Antibody variants against a Turicibacter DUF2922 protein

The surface this antibody Fv covers on its target, a DUF2922 domain-containing protein from Turicibacter, consists of one face of a helix, the strands beside it and nearby loops. All structures and binding outcomes here are computed predictions, and none comes from an experiment.

Target sequence: MEETYTLTCKFKDTENKTRSIEINNPTEDLSDDKILDFMNYVIDSEVLVLNELQPDLKYASIAGACLTTKRVEEITLV

Starting Fv: VH: QVQLVQSGAEVKKPGASVKVSCKASGYGSKYFDMHWVRQAPGQGLEWMGYIYMKHGDAKYNEKFKGKATMTSDTSASTAYMELSSLRSDDTAVYYCARIGFGFDEGLAYWGQGTTVTVSS VL: DIVMTQSPSTLSASVGDRVTITCKASQSISNDLAWYQQKPGKAPKLLISDASSLASGVPSRFSGSGSGTEFTLTISSLQPDDFATYFCQQDYSGLWTFGQGTKLEIK

The two are predicted to dock like this:
Amino acid sequence: MEETYTLTCKFKDTENKTRSIEINNPTEDLSDDKILDFMNYVIDSEVLVLNELQPDLKYASIAGACLTTKRVEEITLV
Amino acid sequence: QVQLVQSGAEVKKPGASVKVSCKASGYGSKYFDMHWVRQAPGQGLEWMGYIYMKHGDAKYNEKFKGKATMTSDTSASTAYMELSSLRSDDTAVYYCARIGFGFDEGLAYWGQGTTVTVSS
Amino acid sequence: DIVMTQSPSTLSASVGDRVTITCKASQSISNDLAWYQQKPGKAPKLLISDASSLASGVPSRFSGSGSGTEFTLTISSLQPDDFATYFCQQDYSGLWTFGQGTKLEIK
């Protein structure tokens, strides 16, 4: 059985469009506060570029976050 | 812990203006949009719009364009809503509200409401 | 604007009853529907988001269903604390609208 995890962080950009950052297999000790800290860092630091041709387009507000678990099991025939 | 604390009740005459404040507390609250919702006495809820707290850009329900002006003071984590040219049918409770952190949460946090009474 | 129409406008019921409140959208809103409870003199309280996702701290007797244009809120066994007004709300278009409300009264 194989499990994979994806953290999806949703933002609104400065043009009111939804933008997502996906993190595959984040650390297992992931709390809501740590996710919020990361998202606030993305907004404050402006370290991530949404579009190099639109330098004023930035991450603006938090729209939400979720953790998705994908579980794959093989069906075993007897 | 997220809390939204609104300014106190207001009594105004027709033609006046009023400015309602909503201070957000809690970690990261200035990075969320602030929504405004009104409720006239004995009536339902009406969504008025929201403001991007970080940049101060607002989106309005068309019904309230020209009536409401939303602003923010990002450093104070405070949203403001000004109602102009008040009429008696502007009498209502005005709420600020914010989404929850999870994708599937709507307006999870609400201010206590600010009652605005317009009477001659 | 997407018009949200609730039915019934008023509902009388007894403790222990199963009650259902319907919300109809004027166009498809996928599952972008929330339910709120409001008691007199209080701010609304979020019950359900995305049509069926129960908010934190909400009792399991509350459930939501539906997609597209028709949605329901169900209380499986009515408790005294459940007598209140209920509102649906959509955010499909980014221009949020509420239903007109359903007042749930003690019979």

Numbering runs sequentially along each chain, not by an antibody scheme. The Fv has a heavy and a light chain, and every swap falls in the heavy one. Each step alters the parent, meaning the best design so far.

1. After heavy Y31R and F103Y, is the binder predicted to hold the target more or less avidly? Prediction: less avidly, it seems. In the parent, heavy Tyr31 in CDR-H1 lies against target Asn40, Ile43, Asp44 and Ile62, hydrogen bonding to Asp44 and, backbone to backbone, to Ile62. Heavy Phe103 in CDR-H3 covers target Thr8, Lys10 and Cys66. The variant cannot be placed reliably, so contacts do not show which swap is responsible.

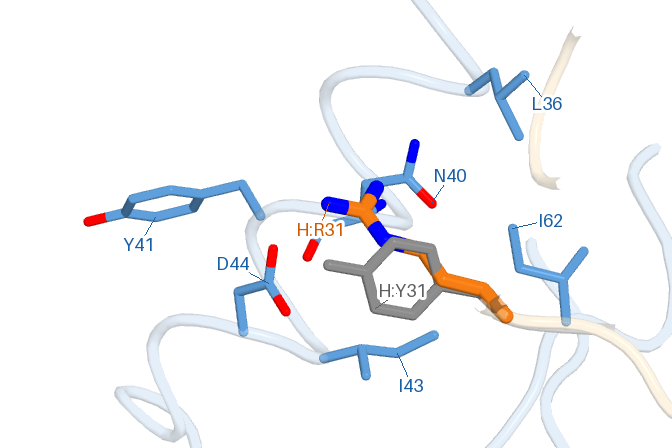
Heavy Y31R is overlaid on the parent's pose, with the old side chain gray, the new one orange, and target residues including Asn40, Asp44 and Ile62 blue. Only one of the repeated predictions is pictured each time, with dashes for its possible hydrogen bonds; the text counts only contacts that most of the models share.

2. How do heavy F101S and F103G rate for modelled binding? Prediction: harmful, most likely. Heavy Phe101 in CDR-H3 sits between helix and strand, among target Asp32, Ile35, Leu36, Met39, Ile62 and Ala65, and its backbone bonds to that of Ala65. Serine probably cannot fill this largely nonpolar site, but the ring at heavy 103 disappears too, and the new binding geometry is uncertain.

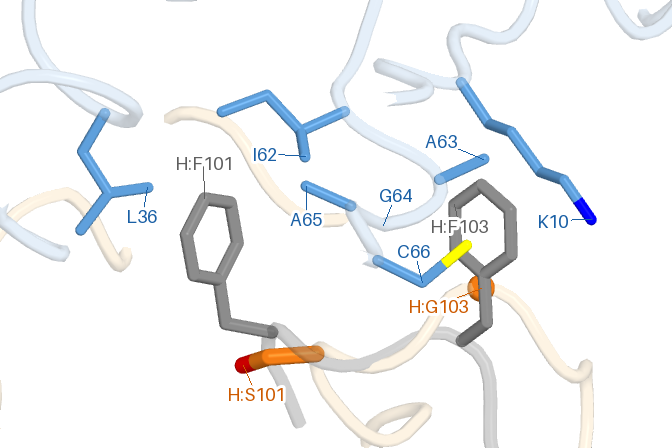
Heavy F101S and F103G appear with target Lys10, Leu36, Ile62, Ala65 and Cys66.

3. Relative to the parent, would heavy Y52N and D57I be expected to raise or lower binding? Prediction: raise it, most likely. In CDR-H2, heavy Tyr52 only grazes target Ser61, whereas asparagine hydrogen bonds to the backbone of target Ala60. Heavy Ile57 brushes target Thr14, where aspartate has no lasting partner, and heavy Phe103 gains a backbone bond with target Ala65. A compact amide may suit the exposed strand better, though either swap could help. Both carry forward.

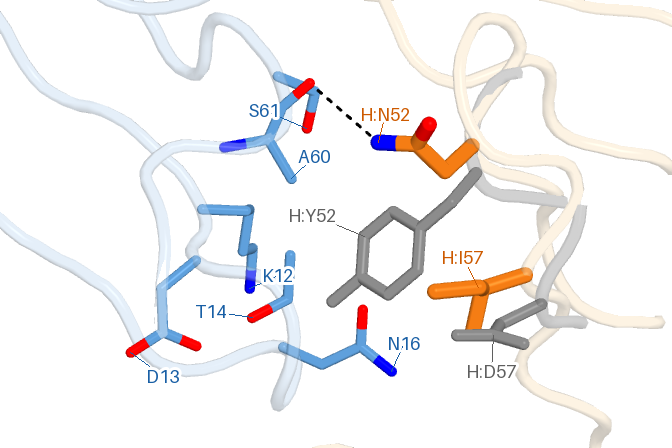
Heavy Y52N and D57I are shown near target Thr14, Ala60 and Ser61.

4. Are heavy Y27L and G102N estimated to improve, impair or maintain binding? Prediction: they likely impair it. Heavy Tyr27 in CDR-H1 rests on target Leu36 and Asp37 and hydrogen bonds to the latter. Leucine, lacking a hydroxyl, keeps only Leu36. At heavy 102, glycine skims target Ala63, Gly64 and Ala65, and asparagine skims only the last two. Losing either the bond or glycine's flexibility could matter.

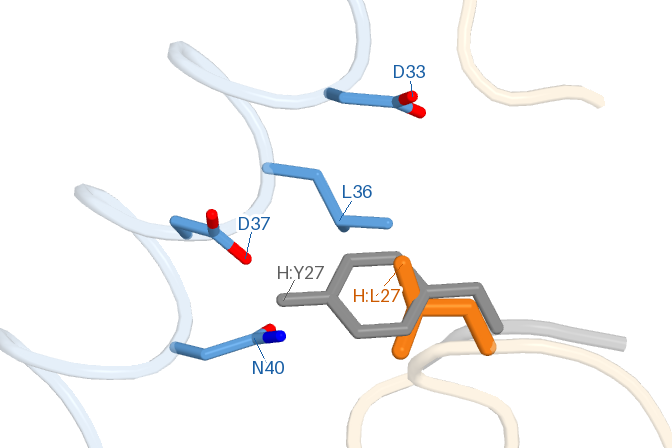
Heavy Y27L is drawn beside target Asp33, Leu36, Asp37 and Asn40.

5. With heavy Y27V and Y31S, should binding be more or less avid? Prediction: apparently neither; it looks unchanged. Heavy Val27 keeps only target Leu36. Heavy Ser31 gives up target Ile43 and Asp44 but hydrogen bonds to Asn40 and retains the packing and backbone bond with Ile62. Perhaps in compensation, heavy Lys54 bonds to the target Ile43 backbone and heavy Ile57 settles onto target Thr14. This tolerance hints that G102N contributes to the loss in step 4. The parent stays.

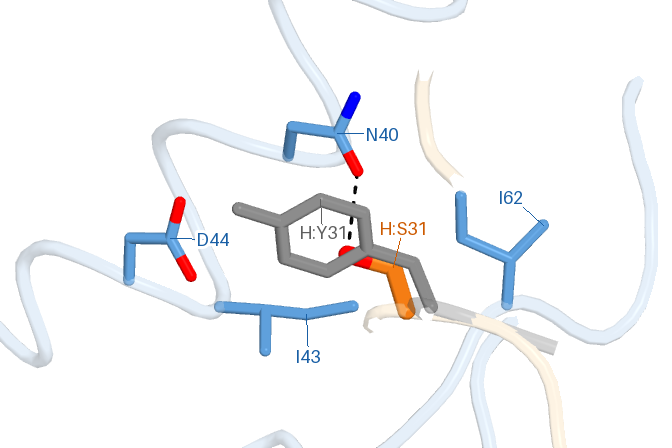
Heavy Y31S appears with target Asn40, Ile43, Asp44 and Ile62.

6. How would heavy Y31I and F101Y rate as changes to computed binding? Prediction: very harmful, most likely. No dependable bound structure emerges to compare with the parent's. Isoleucine branches close to the heavy 31 backbone, which pairs with target Ile62, while tyrosine at heavy 101 brings a hydroxyl toward target Ile35, Leu36 and Met39. Either could plausibly disturb the fit.

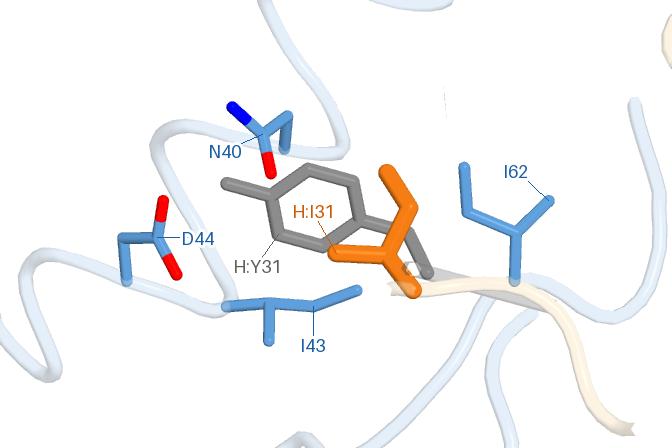
Heavy Y31I is shown among target Asn40, Ile43, Asp44 and Ile62.

7. Would heavy H55Y and F103H be expected to raise or lower binding? Prediction: raise it, most likely. Heavy His55 in CDR-H2 meets only target Ala60, while the longer tyrosine also reaches Thr14 and Lys58 and hydrogen bonds to Glu46. Heavy Lys54 moves its salt bridge from target Asp44 to Glu46 and bonds to the Ile43 backbone, as heavy Lys30 takes over Asp44. These gains apparently outweigh the loss of steady contact at heavy 103 and of heavy Phe101's backbone bond to target Ala65. Both swaps enter the parent.

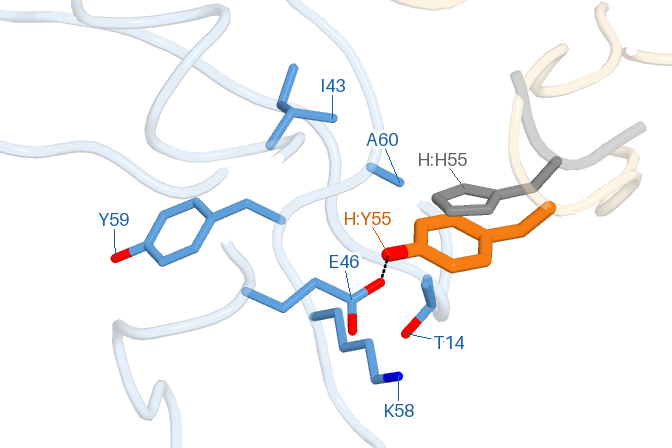
Heavy H55Y is drawn with target Thr14, Glu46, Lys58 and Ala60.

8. Should heavy Y55H and F101N improve, impair or maintain modelled binding? Prediction: they likely impair it severely. The variant has no trustworthy placement. It gives up the tyrosine that reaches target Glu46 and offers a polar amide to the nonpolar site around target Met39. Since earlier parents dock with heavy His55, losing heavy Phe101 is the stronger suspect.

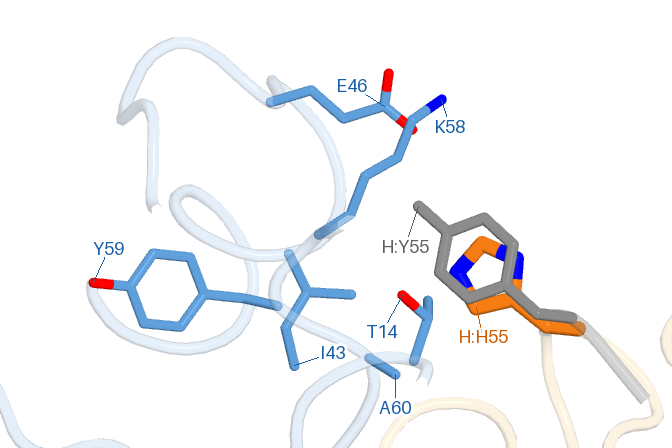
Heavy Y55H appears beside target Thr14, Glu46, Lys58 and Ala60.

9. After heavy K59L and E105L, is computed binding more or less avid? Prediction: apparently neither. Heavy Lys59 in CDR-H2 leans on target Asn16, and heavy Glu105 in CDR-H3 hydrogen bonds to the target Ala65 backbone. The leucines make only glancing contact, with target Asn16 and Gly64 respectively, which suggests the original interactions add little. Neither swap is kept.

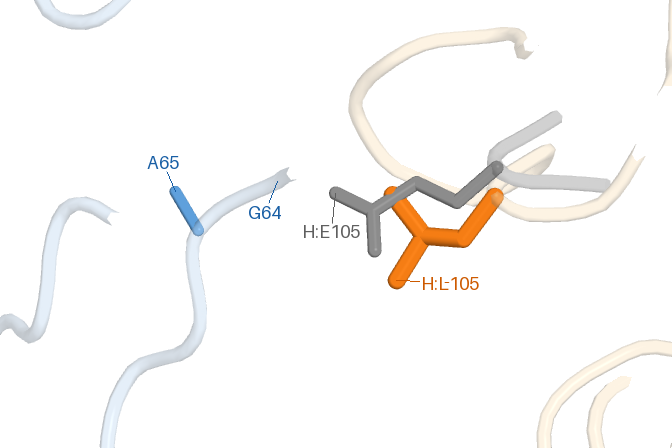
Heavy E105L is shown with target Gly64 and Ala65.

10. How do heavy D104G and E105D rate for expected binding? Prediction: beneficial, most likely. Neither new CDR-H3 residue holds the target steadily, and heavy Glu105's bond to target Ala65 is lost, so local contacts do not explain the gain. Elsewhere, heavy Tyr27 settles against target Asp33 and Asp37 and heavy Tyr50 bonds to target Lys12, while heavy Tyr31 and Lys59 lose packing with target Ile62 and Asn16, respectively. A more flexible loop might let the Fv reseat. Both swaps carry forward.

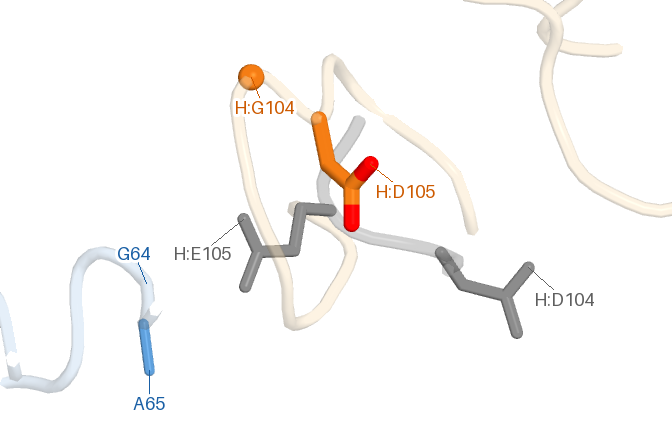
Heavy D104G and E105D are drawn near target Gly64 and Ala65.

11. Against this parent, would heavy N52A and D105E be expected to raise or lower binding? Prediction: lower it, most likely. Heavy Ala52 loses asparagine's packing and hydrogen bond with target Ala60. Heavy Glu105 forms a salt bridge with target Lys10, and heavy Tyr31 and Lys54 gain contacts, but the step 10 gains at heavy Tyr27 and Tyr50 vanish. Either swap may be responsible, and a new salt bridge evidently guarantees nothing.

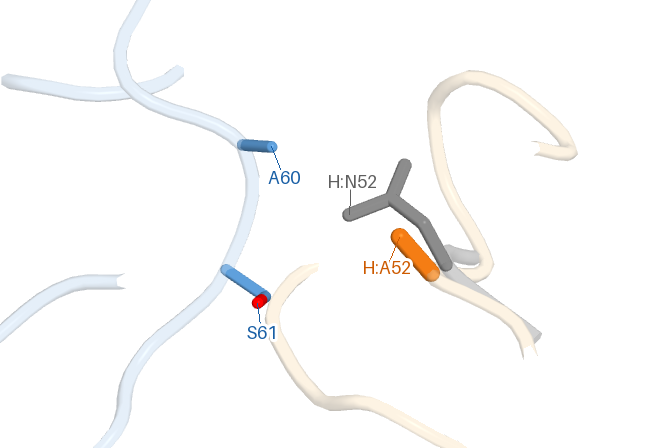
Heavy N52A appears with target Ala60 and Ser61.

12. Are heavy Y27R and F32I estimated to improve, impair or maintain binding? Prediction: they likely impair it greatly. Heavy Arg27 forms salt bridges with target Asp33 and Asp37, the residues tyrosine touches. However, heavy Phe32 in CDR-H1 spans target Leu36 and Ile62, and isoleucine scarcely reaches Ile62. Heavy Phe101 also loses target Asp32 and Ile35, and heavy Tyr50 its bond to target Lys12. Loosened nonpolar packing may outweigh the matched charges.

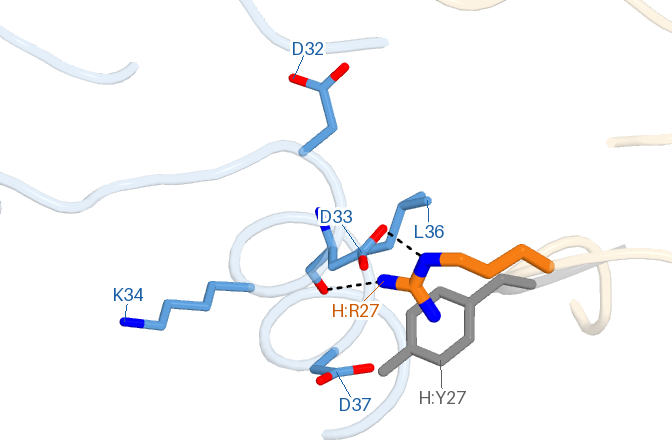
Heavy Y27R is shown beside target Asp33, Leu36 and Asp37.

13. With heavy G28N and I99P, should the Fv bind more or less avidly? Prediction: less avidly, it seems. Heavy Gly28 in CDR-H1 lightly touches target Leu36, Asn40 and Ile62, and heavy Ile99 in CDR-H3 rests on target Ala63. Neither replacement keeps steady contact, and heavy Tyr27 lets go of target Asp33 and Asp37, although heavy Asp105 pairs with target Lys12. Removing glycine and adding proline both restrict the backbone, which could reshape these loops.

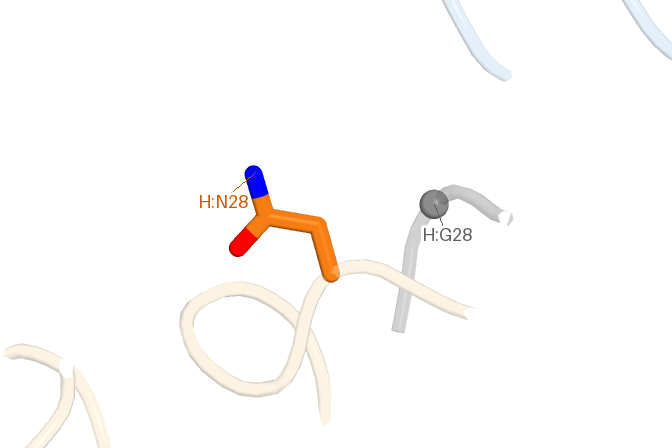
Heavy G28N is shown with the parent overlaid on the variant's pose and no target residue near enough to draw.

14. How do heavy N52I and H103F rate for modelled binding? Prediction: neutral, most likely. Heavy Ile52 still lies against target Ala60 but cannot make asparagine's hydrogen bond. Where heavy His103 grazes target Ala65 and Cys66, phenylalanine covers both plus Thr8, Lys10 and Gly64, and heavy Phe101 regains its backbone bond with Ala65. Gain and loss may cancel, and the parent stays.

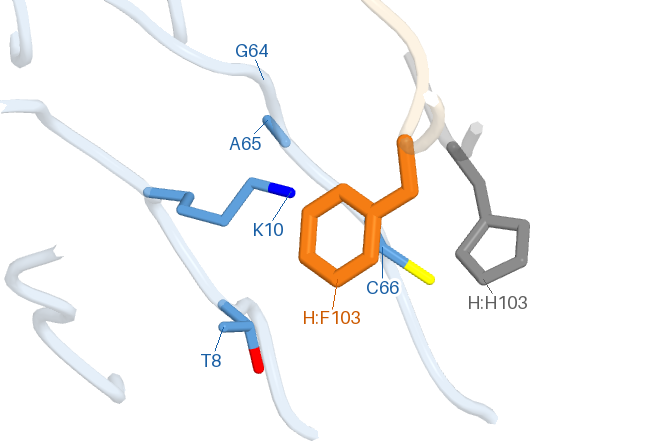
Heavy H103F is drawn with target Thr8, Lys10, Ala65 and Cys66.

15. Would heavy Y50I and Y55K be expected to raise or lower binding? Prediction: lower it sharply, most likely. Heavy Tyr50 in CDR-H2 hydrogen bonds to target Lys12 and Asn16, and isoleucine holds neither. Heavy Lys55 forms a salt bridge with target Glu46 but forfeits tyrosine's packing against Thr14, Lys58 and Ala60. Neighbouring contacts also shift. This region seems to suit side chains that combine a broad ring with a polar tip.

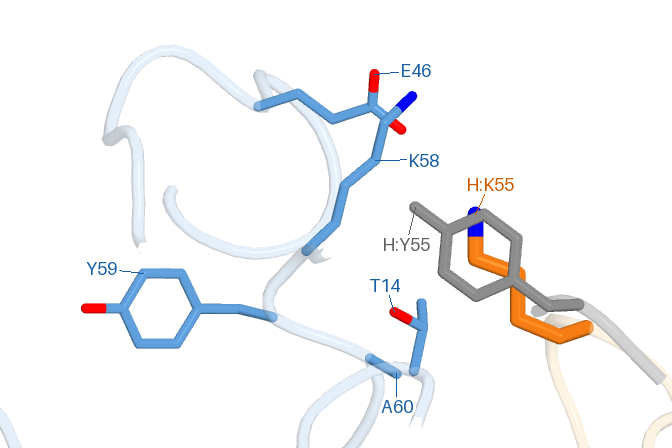
Heavy Y55K appears among target Thr14, Glu46, Lys58 and Ala60.

16. Should heavy Y31L and F32I improve, impair or maintain computed binding? Prediction: they likely impair it severely. The parent's adjacent rings together cover target Leu36, Asn40, Ile43, Asp44 and Ile62. Smaller aliphatic side chains may leave this surface poorly filled, but the variant's position is too uncertain to assign contacts.

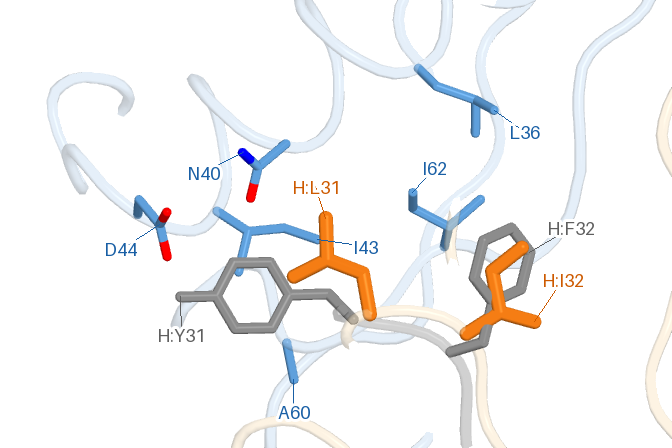
Heavy Y31L and F32I are shown with target Leu36, Asn40, Asp44 and Ile62.

17. After heavy Y31L and K54H, is modelled binding more or less avid? Prediction: less avid, it seems. Heavy Leu31 touches target Asn40, Ile43 and Ile62 and keeps the backbone bond, but loses Asp44. Heavy His54 rests on target Ile43 without lysine's hydrogen bond or its salt bridge to Glu46, so lost polar links may explain the decline. Y31L fares less badly here than in step 16, which, together with step 12, points toward F32I as especially costly.

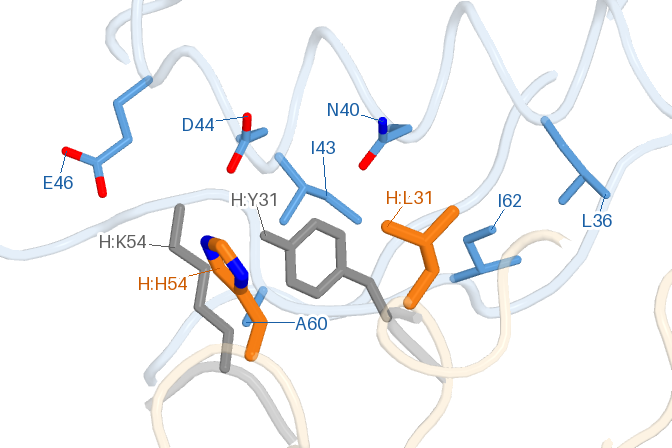
Heavy Y31L and K54H are drawn near target Ile43, Asp44, Glu46 and Ile62.

The best design overall comes from step 10 and is predicted to bind far better than the start. It carries heavy Y52N, H55Y, D57I, F103H, D104G and E105D, and its interface is modelled with confidence.

Final Fv: VH: QVQLVQSGAEVKKPGASVKVSCKASGYGSKYFDMHWVRQAPGQGLEWMGYINMKYGIAKYNEKFKGKATMTSDTSASTAYMELSSLRSDDTAVYYCARIGFGHGDGLAYWGQGTTVTVSS VL: DIVMTQSPSTLSASVGDRVTITCKASQSISNDLAWYQQKPGKAPKLLISDASSLASGVPSRFSGSGSGTEFTLTISSLQPDDFATYFCQQDYSGLWTFGQGTKLEIK

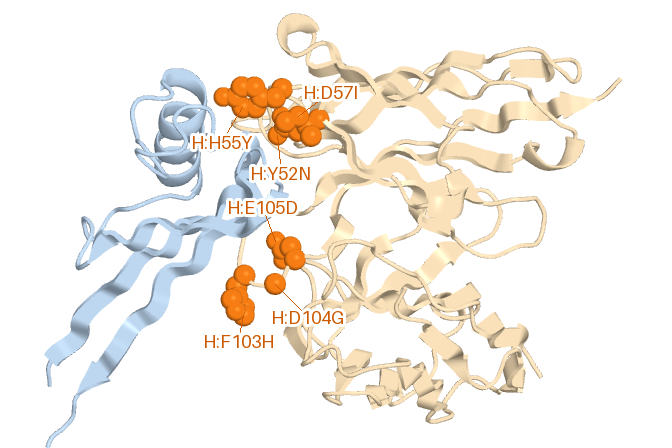
The whole final complex shows the target in pale blue and the binder in pale orange, with side chains that differ from the start as orange spheres.

The predictions favor phenylalanines at heavy 32 and 101 against the nonpolar patch around target Leu36 and Ile62. Every variant replacing either fares worse, although the swaps come in pairs, so individual roles remain inferences. Along the target helix, heavy Tyr27 and Tyr31 hydrogen bond to Asp37 and Asp44, yet valine and serine together are tolerated there, with the backbone bond from heavy 31 to target Ile62 preserved.

In CDR-H2, the favored set is heavy Tyr50 for target Lys12 and Asn16, heavy Asn52 for the target Ala60 backbone, heavy Lys54 and Tyr55 around target Glu46, and heavy Ile57 against target Thr14. Heavy 59 and 103 to 105 appear more permissive, with glycine and aspartate the preferred pair at 104 and 105.

The predictions argue against smaller or more polar residues at heavy 32 and 101, and against trading aromatic packing for a salt bridge. They also suggest caution with swaps that constrain the loops, such as replacing heavy Gly28 or Gly102 or placing proline at heavy 99.